# A minibinder against Perkinsus FAM136A

The target, protein FAM136A from Perkinsus, possibly a single domain of it: MTDEFRNAQSELNAKVEKMSDLIQIRLLKVGRKVAAQTLKCFDTNGDDYKAVERCQQDAAQPAMKLQQELQHDSQAVSNMIQSCVNACMPASGSNSELMANPETRKAVEAEFDRCAAKCVRDAMPKFDQLEKTSLASIDRVAKE

The starting design, a 63-residue minibinder: MPSREEIAEIVKRLSQEAFEGVEERAKSSGNPGSGIGRKYYLSLQIIIKILDLAVKLFIRSLR

Predicted complex (target, then binder):
Amino acid sequence: MTDEFRNAQSELNAKVEKMSDLIQIRLLKVGRKVAAQTLKCFDTNGDDYKAVERCQQDAAQPAMKLQQELQHDSQAVSNMIQSCVNACMPASGSNSELMANPETRKAVEAEFDRCAAKCVRDAMPKFDQLEKTSLASIDRVAKE
Amino acid sequence: MPSREEIAEIVKRLSQEAFEGVEERAKSSGNPGSGIGRKYYLSLQIIIKILDLAVKLFIRSLR
């Protein structure tokens, strides 16, 4: 691979680390809320251990739904980037004769690398949108 | 040598398996609310890892 894809991937990794840190901090609000509600389950239900268990499951339900939303949104971004990189690949059916030439193979590899690097850089705004959407979902669940 | 379509399908399948495995990889003690951040981090790292894998697989298919 050339340096273009490697550099783009490094930039994306740095962005993902910062984004993840921000989201993890914001999620502490939801974690605190669930913990408070879970503690109440013991106070409310006494020795009725089946009621305690149901109460704890109910307290966790909004956080579990939030997790599914966040994962679904992340997966959608992943699918979009995969589609972009797949479009960088040469079409099937005619490559083997051209690939026998080392200079042609090297040029095709370099063009693929440049194309894939562009996919990564074009995805940066999509990660910004993912962050915004994720923060909104977290804030909504934290308020409920 | 796998075709473009075969590589795309392999990447799609591995991506699905990786995202489905986030729950197992994120296991920790504590309430469910505290584990969501870890799962979010792992989901984002899967994106980066799958991207790297796709590029490596395609480059290998040219050789």
């Amino acid at each position: 691979m050339t340096d273009e894809f490697r550099n783009a991937q490094s930039e994306l990794n740095a962005k993902v680390e910062k984004m993840s840190d921000l989201i993890q901090i914001r999620l502490l609000k939801v974690g605190r809320k669930v913990a408070a509600q879970t503690l109440k389950c013991f106070d409310t239900n006494g020795d009725d251990y089946k009621a305690v268990e149901r109460c704890q499951q109910d307290a966790a339900q909004p956080a579990m739904k939030l997790q599914q939303e966040l994962q679904h949104d992340s997966q959608a971004v992943s699918n979009m980037i995969q589609s972009c990189v797949n479009a960088c690949m040469p079409a099937s059916g005619s490559n083997s004769e051209l690939m026998a030439n080392p200079e042609t193979r090297k040029a095709v590899e370099a063009e693929f690398d440049r194309c894939a690097a562009k996919c990564v850089r074009d995805a940066m705004p999509k990660f910004d949108q993912l962050e915004k959407t994720s923060l909104a979902s977290i804030d909504r669940v934290a308020k409920e | 040598m796998p075709s473009r379509e075969e590589i795309a399908e392999i990447v799609k399948r591995l991506s699905q398996e990786a995202f489905e495995g986030v729950e197992e990889r994120a296991k920790s003690s504590g309430n469910p609310g505290s584990g969501i951040g870890r799962k979010y981090y792992l989901s984002l790292q899967i994106i980066i890892k799958i991207l790297d894998l796709a590029v490596k697989l395609f480059i290998r298919s040219l050789r």

The site was a broad, mostly helical surface of the target, and the binder met it with two helices. Helix 1 lay along a largely polar stretch running from target Gln71 through Gln82 to Ser92. Helix 2 reached hydrophobic target residues such as Phe5, Val16, Ile23, Phe112 and Phe127, with polar ones such as Asn13 and Glu17 alongside.

All the structures and binding effects here were computed, and would need confirming by experiment. Each trial made one substitution in the current lead, the best design up to that point, and was judged against it.

## Helix 1 and position 47

Trial 1 made F19I in helix 1, and predicted binding was weaker. Binder Phe19 had rested against target Gln71, Gln75 and Ser78, with its backbone hydrogen-bonded to Gln71. The variant could not be placed reliably, so its contacts were unknown. A flat ring may cover those polar side chains better than a compact, branched group does.

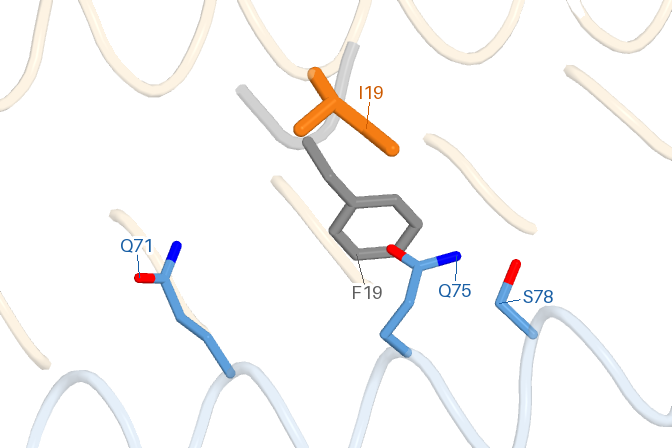
F19I is shown near target Gln71, Gln75 and Ser78, with the old side chain gray, the new one orange and target residues blue. These views use one predicted model apiece and draw its polar contacts as dashes; the discussion ignores those that don't recur across predictions.

In trial 2, I47L in helix 2 weakened predicted binding. Binder Ile47 had sat against target Ser78 and Phe127, and the leucine version yielded no trustworthy arrangement. The two residues are equal in size and similarly hydrophobic, which suggested that the position of the branch mattered.

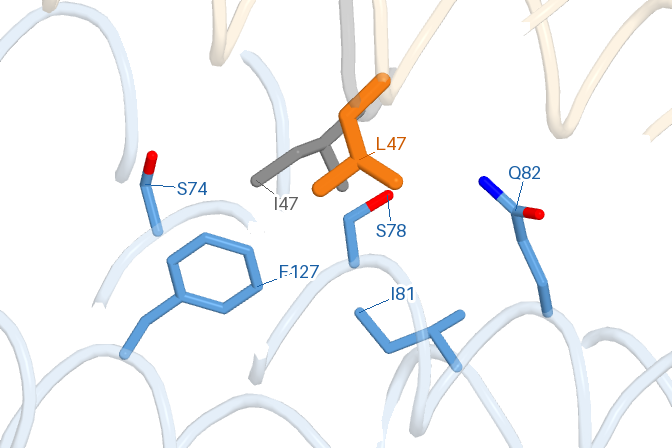
I47L is shown with target Ser74, Ser78, Ile81, Gln82 and Phe127.

Trial 3 introduced E5I near the start of helix 1, and binding was computed to be weaker. Binder Glu5 had formed a hydrogen bond with target Ser92, which an isoleucine side chain cannot do. That loss was a plausible cause, although the variant's position on the target was uncertain.

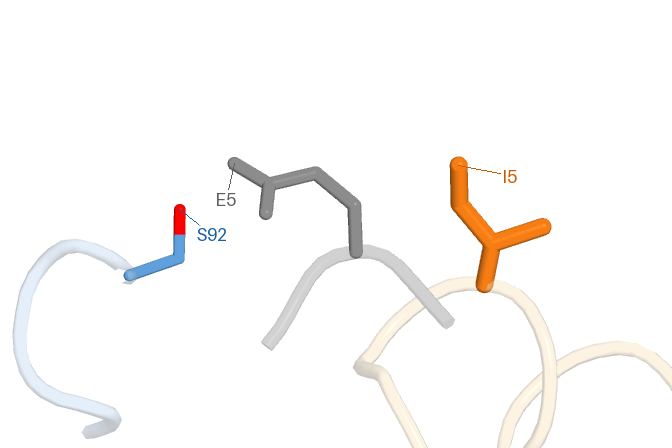
E5I is shown beside target Ser92.

With V11S in trial 4, predicted binding was weaker. Binder Val11, in helix 1, had leaned on target Gln82. Serine offers a hydroxyl but less surface, so it may have left a gap there. The modelled complex was too doubtful to confirm this.

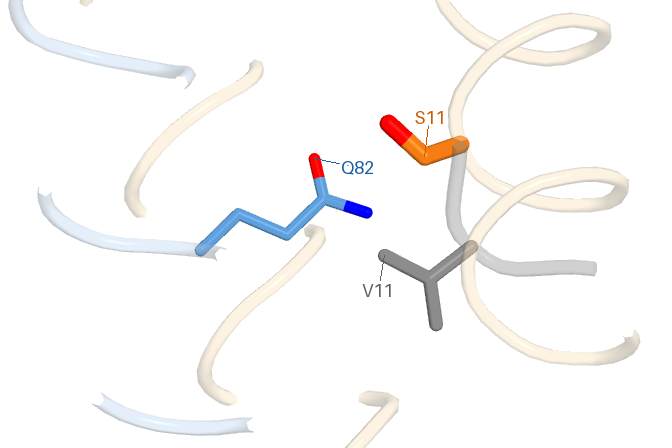
V11S is shown beside target Gln82.

Trial 5 tested E5L, which also gave weaker predicted binding. No dependable placement emerged. Leucine suits a helix better than isoleucine, but neither can accept a hydrogen bond from target Ser92 as glutamate had. Together, the two variants pointed to a preference for polar chemistry at binder position 5.

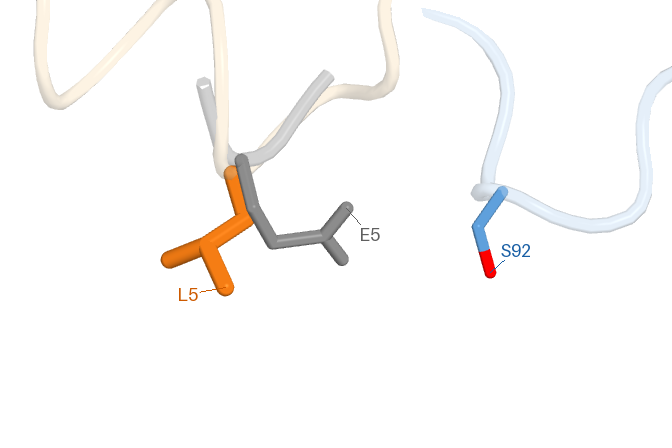
E5L is shown beside target Ser92.

F19V, in trial 6, weakened the predicted binding. Valine is much shorter than phenylalanine and would probably struggle to span target Gln71, Gln75 and Ser78. This remained an inference, since the variant had no well-defined fit.

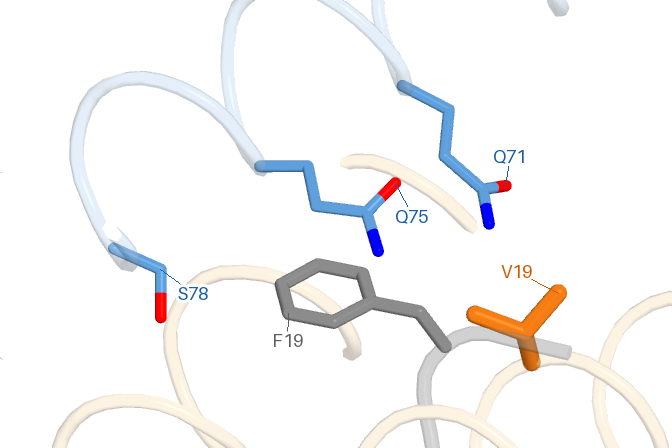
F19V is shown with the variant laid onto the earlier design's pose, near target Gln71, Gln75 and Ser78.

Trial 7 tried F19N, and the predicted binding came out weaker. An amide might have paired with the target's glutamines, but no convincing complex resulted. Matching the polarity of this patch apparently did not make up for losing the ring. The starting design remained the current lead.

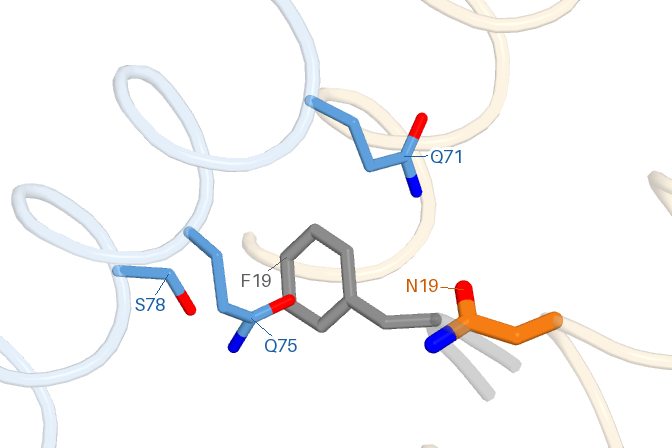
F19N is shown with target Gln71, Gln75 and Ser78.

## The face of helix 2 and position 8

Trial 8 made L51T in helix 2, and predicted binding became much stronger. Binder Leu51 had contacted target Phe5, Ile81 and Val120. Threonine kept the first two and gave up Val120. Elsewhere, binder Gln45 moved its hydrogen bond from target Glu17 to Asn13.

The contacts alone did not explain why a smaller, more polar residue should do so well among hydrophobic neighbours. One possibility was that leucine had been a little too bulky, and that threonine let the helix settle differently. L51T was carried forward into the current lead.

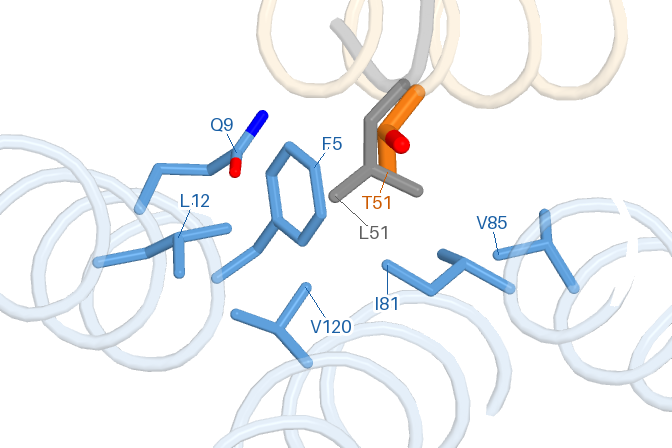
L51T is shown with target Phe5, Gln9, Leu12, Ile81, Val85 and Val120.

In trial 9, Y40T made predicted binding much weaker. Binder Tyr40, early in helix 2, had touched target Ser20, Ile23, Leu70 and Ser134, and hydrogen-bonded to Ser134. Threonine reached only Ile23. Binder Leu44 picked up target Ser20 and binder Gln45 gained a hydrogen bond to target Glu17, while binder Tyr41 lost its packing against Glu17. Threonine retained a hydroxyl, but evidently lacked the length to bridge this patch.

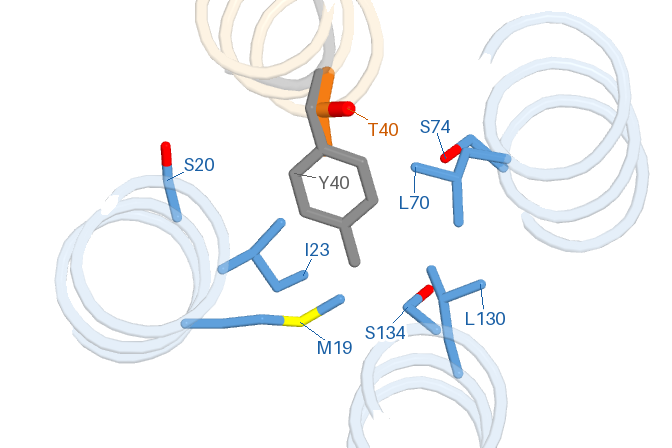
Y40T is shown with target Met19, Ser20, Ile23, Leu70, Ser74, Leu130 and Ser134.

Trial 10 applied I47L to the Thr51 design, and predicted binding was far weaker. Here binder Ile47 had been contacting target Ser74 as well as Ser78 and Phe127, and the leucine variant again could not be positioned with confidence. Seeing this in two backgrounds supported the idea that isoleucine's particular shape suited the spot.

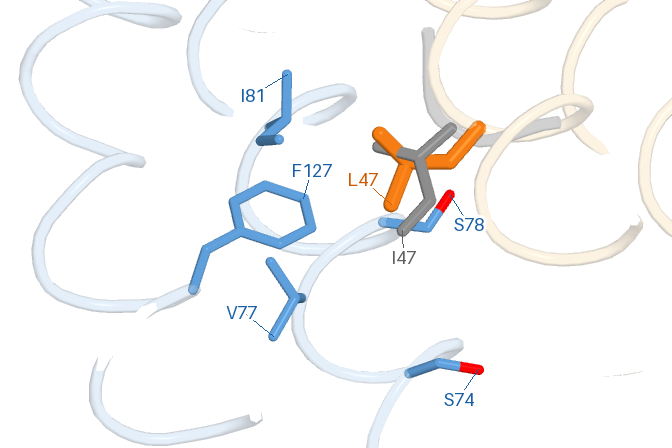
I47L is shown with target Ser74, Val77, Ser78, Ile81 and Phe127.

A8L, in trial 11, led to weaker predicted binding. Binder Ala8 in helix 1 had only grazed target Asn86, whereas leucine pressed against it. The added contact therefore brought no benefit. Perhaps a bulky hydrocarbon crowded the polar amide or shielded it from water without offering a hydrogen bond in return.

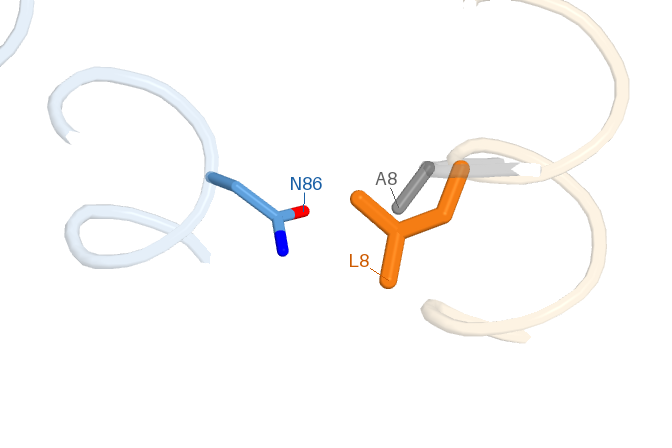
A8L is shown beside target Asn86.

Trial 12 made Y40N, and binding was predicted to be much weaker. The variant's placement was unreliable. Like threonine, asparagine can form hydrogen bonds but is far shorter than tyrosine. Both results suggested that binder position 40 needed a large side chain to cover target Ile23 and Leu70 while reaching Ser134.

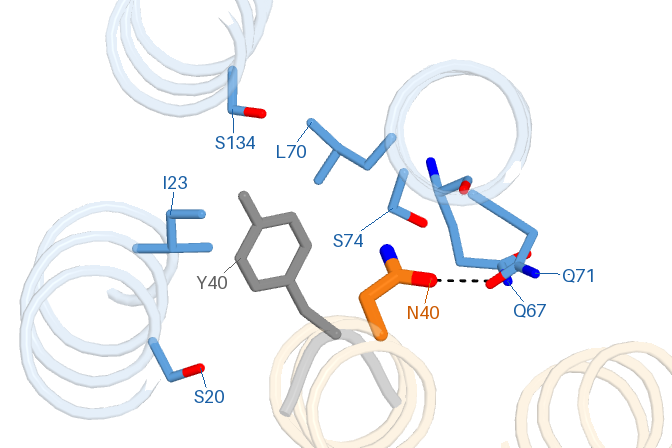
Y40N is shown with target Ser20, Ile23, Gln67, Leu70, Gln71, Ser74 and Ser134.

For L62H in trial 13, predicted binding was far weaker. Binder Leu62, at the end of helix 2, had nestled against target Met99, Val108 and Glu109, and histidine kept only Met99. Binder Ile59 also lost target Phe112. New hydrogen bonds, from binder Arg4 to the backbone of target Asn86 and from binder Gln45 to target Glu17, did not compensate. The polar ring probably disturbed the hydrophobic packing at this end of the helix.

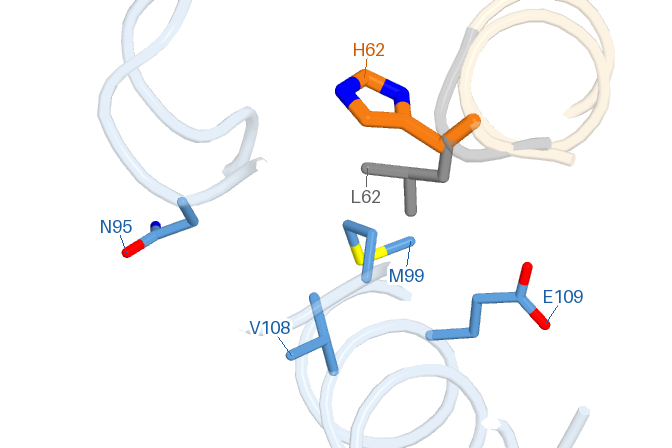
L62H is shown with target Asn95, Met99, Val108 and Glu109.

## The Gln82 region and the binder's tail

Trial 14 introduced K12Q in helix 1, and predicted binding was essentially unchanged. Lysine and glutamine both merely brushed target Gln82. Binder Gln16 gained a hydrogen bond to target Gln75, with no clear effect. Position 12 seemed peripheral enough to accept either long polar residue, and the current lead kept Lys12.

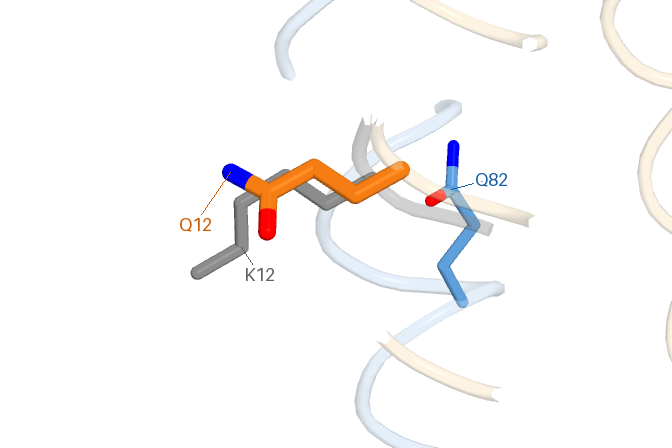
K12Q is shown beside target Gln82.

In trial 15, F19L left predicted binding much weaker, with no credible model of the complex. Leucine is hydrophobic and comfortable in a helix, yet it could not stand in for binder Phe19 against target Gln71, Gln75 and Ser78. What it shared with isoleucine, valine and asparagine was the lack of a broad aromatic face, the likeliest explanation for all four.

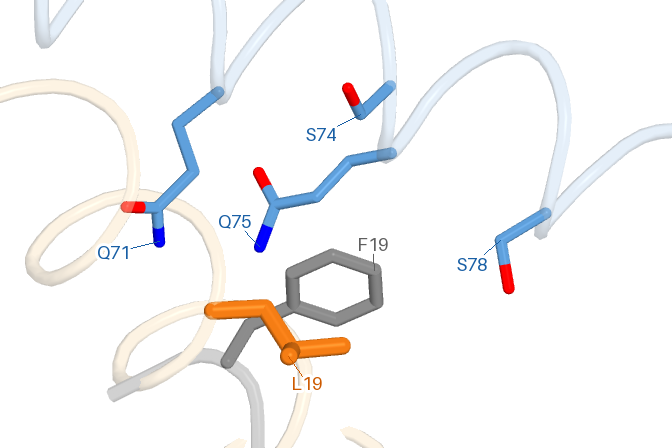
F19L is shown with the variant laid onto the earlier design's pose, near target Gln71, Ser74, Gln75 and Ser78.

Trial 16 tested R63L, and computed binding weakened greatly. Binder Arg63, the terminal residue just beyond helix 2, had formed a salt bridge with target Glu109. Leucine removed the positive charge, which may explain the result, although the variant's binding geometry was unresolved.

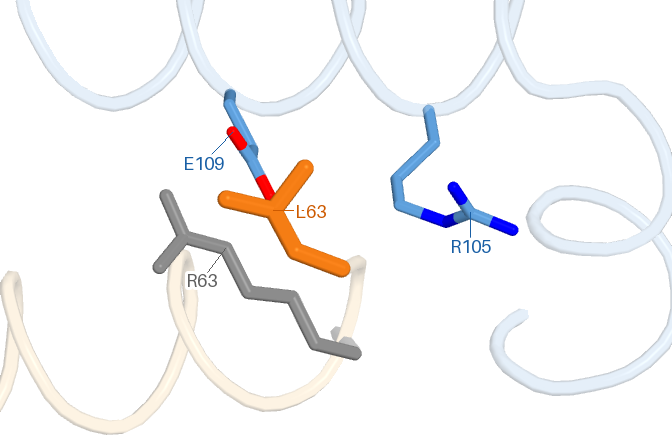
R63L is shown with the variant laid onto the earlier design's pose, near target Arg105 and Glu109.

Trial 17 made A54E in helix 2, and predicted binding was far stronger. Binder Ala54 had scarcely reached target Val85. Glutamate lay against target Gln82, Val85 and Met89 and hydrogen-bonded to the backbone of Asn86. Further away, binder Met1 met target Asn95, binder Phe58 met target Val108, and binder Glu5 regained its hydrogen bond to target Ser92.

Glutamate appeared to fill unused space, with its carbon chain providing packing and its polar tip finding a partner. A54E joined L51T in the current lead.

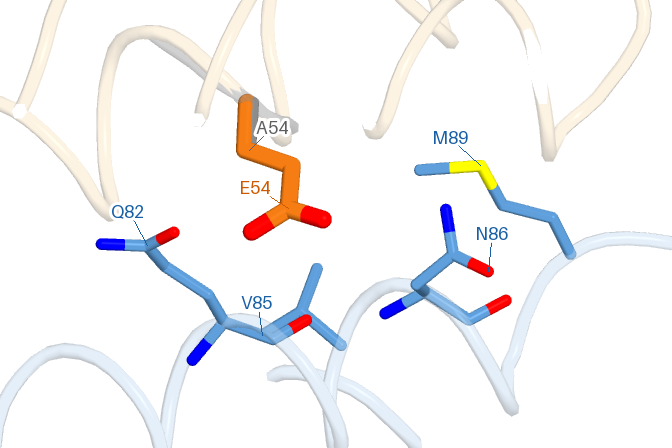
A54E is shown with target Gln82, Val85, Asn86 and Met89.

With S15E in trial 18, predicted binding became much weaker. Binder Ser15, in helix 1, had hydrogen-bonded to target Gln82, and the glutamate variant could not be placed with any certainty. The longer, charged side chain may have overshot a partner that serine reached neatly.

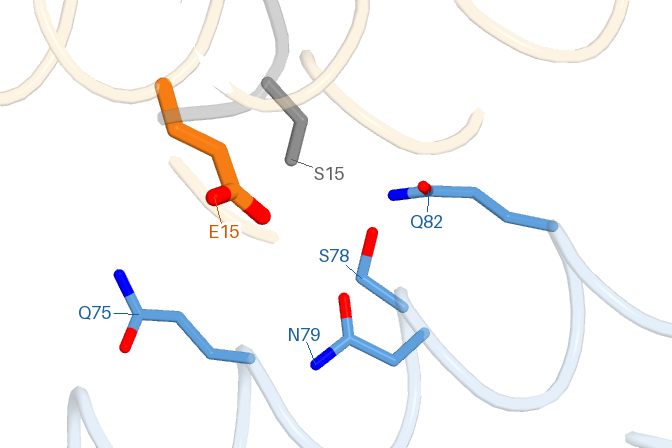
S15E is shown with the variant laid onto the earlier design's pose, near target Gln75, Ser78, Asn79 and Gln82.

## What the target wants from a binder

The best design overall carried L51T/A54E. Its interface was modelled with confidence, and its predicted binding was much stronger than that of the starting design.

Its sequence: MPSREEIAEIVKRLSQEAFEGVEERAKSSGNPGSGIGRKYYLSLQIIIKITDLEVKLFIRSLR

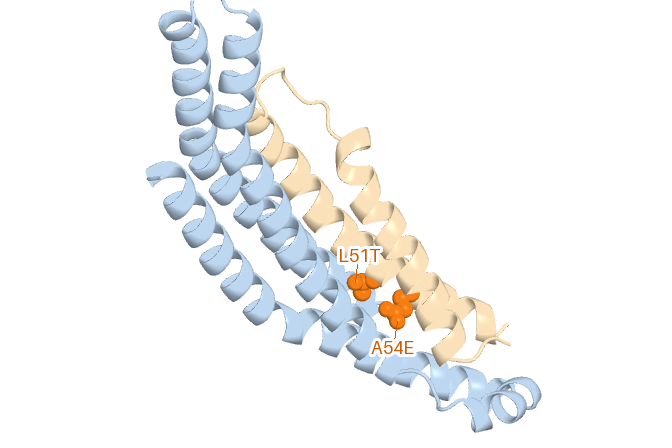
The whole final complex is shown with the target pale blue, the binder pale orange and the side chains that differ from the start as orange spheres.

Along helix 2, the predictions favored tyrosine at binder position 40 to span target Ile23, Leu70 and Ser134, and isoleucine at 47 against target Ser78 and Phe127. They preferred compact threonine at 51, beside target Phe5 and Ile81, and glutamate at 54, reaching the backbone of target Asn86. Near target Glu109 they favored leucine at 62 and arginine at 63, although the salt bridge was not seen in the final model. Binder Leu44, Ile48, Val55, Phe58 and Ile59 supplied further hydrophobic packing but were never varied.

Along helix 1, the predictions favored phenylalanine at 19 over the target's Gln71 and Gln75, valine at 11 and small serine at 15 against target Gln82, and glutamate at 5 for target Ser92. Position 8 did better with alanine than leucine, while position 12 accepted lysine or glutamine.

The predictions argued against shrinking the aromatic residues at 19 and 40, swapping isoleucine for leucine at 47, putting histidine at 62, or replacing the charged residues at 5 and 63 with hydrocarbons. Many of those variants had uncertain structures, so the reasons remained tentative. Overall, the modelled target favored side chains of the right length and shape for each spot, and extra bulk or hydrophobicity was no reliable route to stronger predicted binding.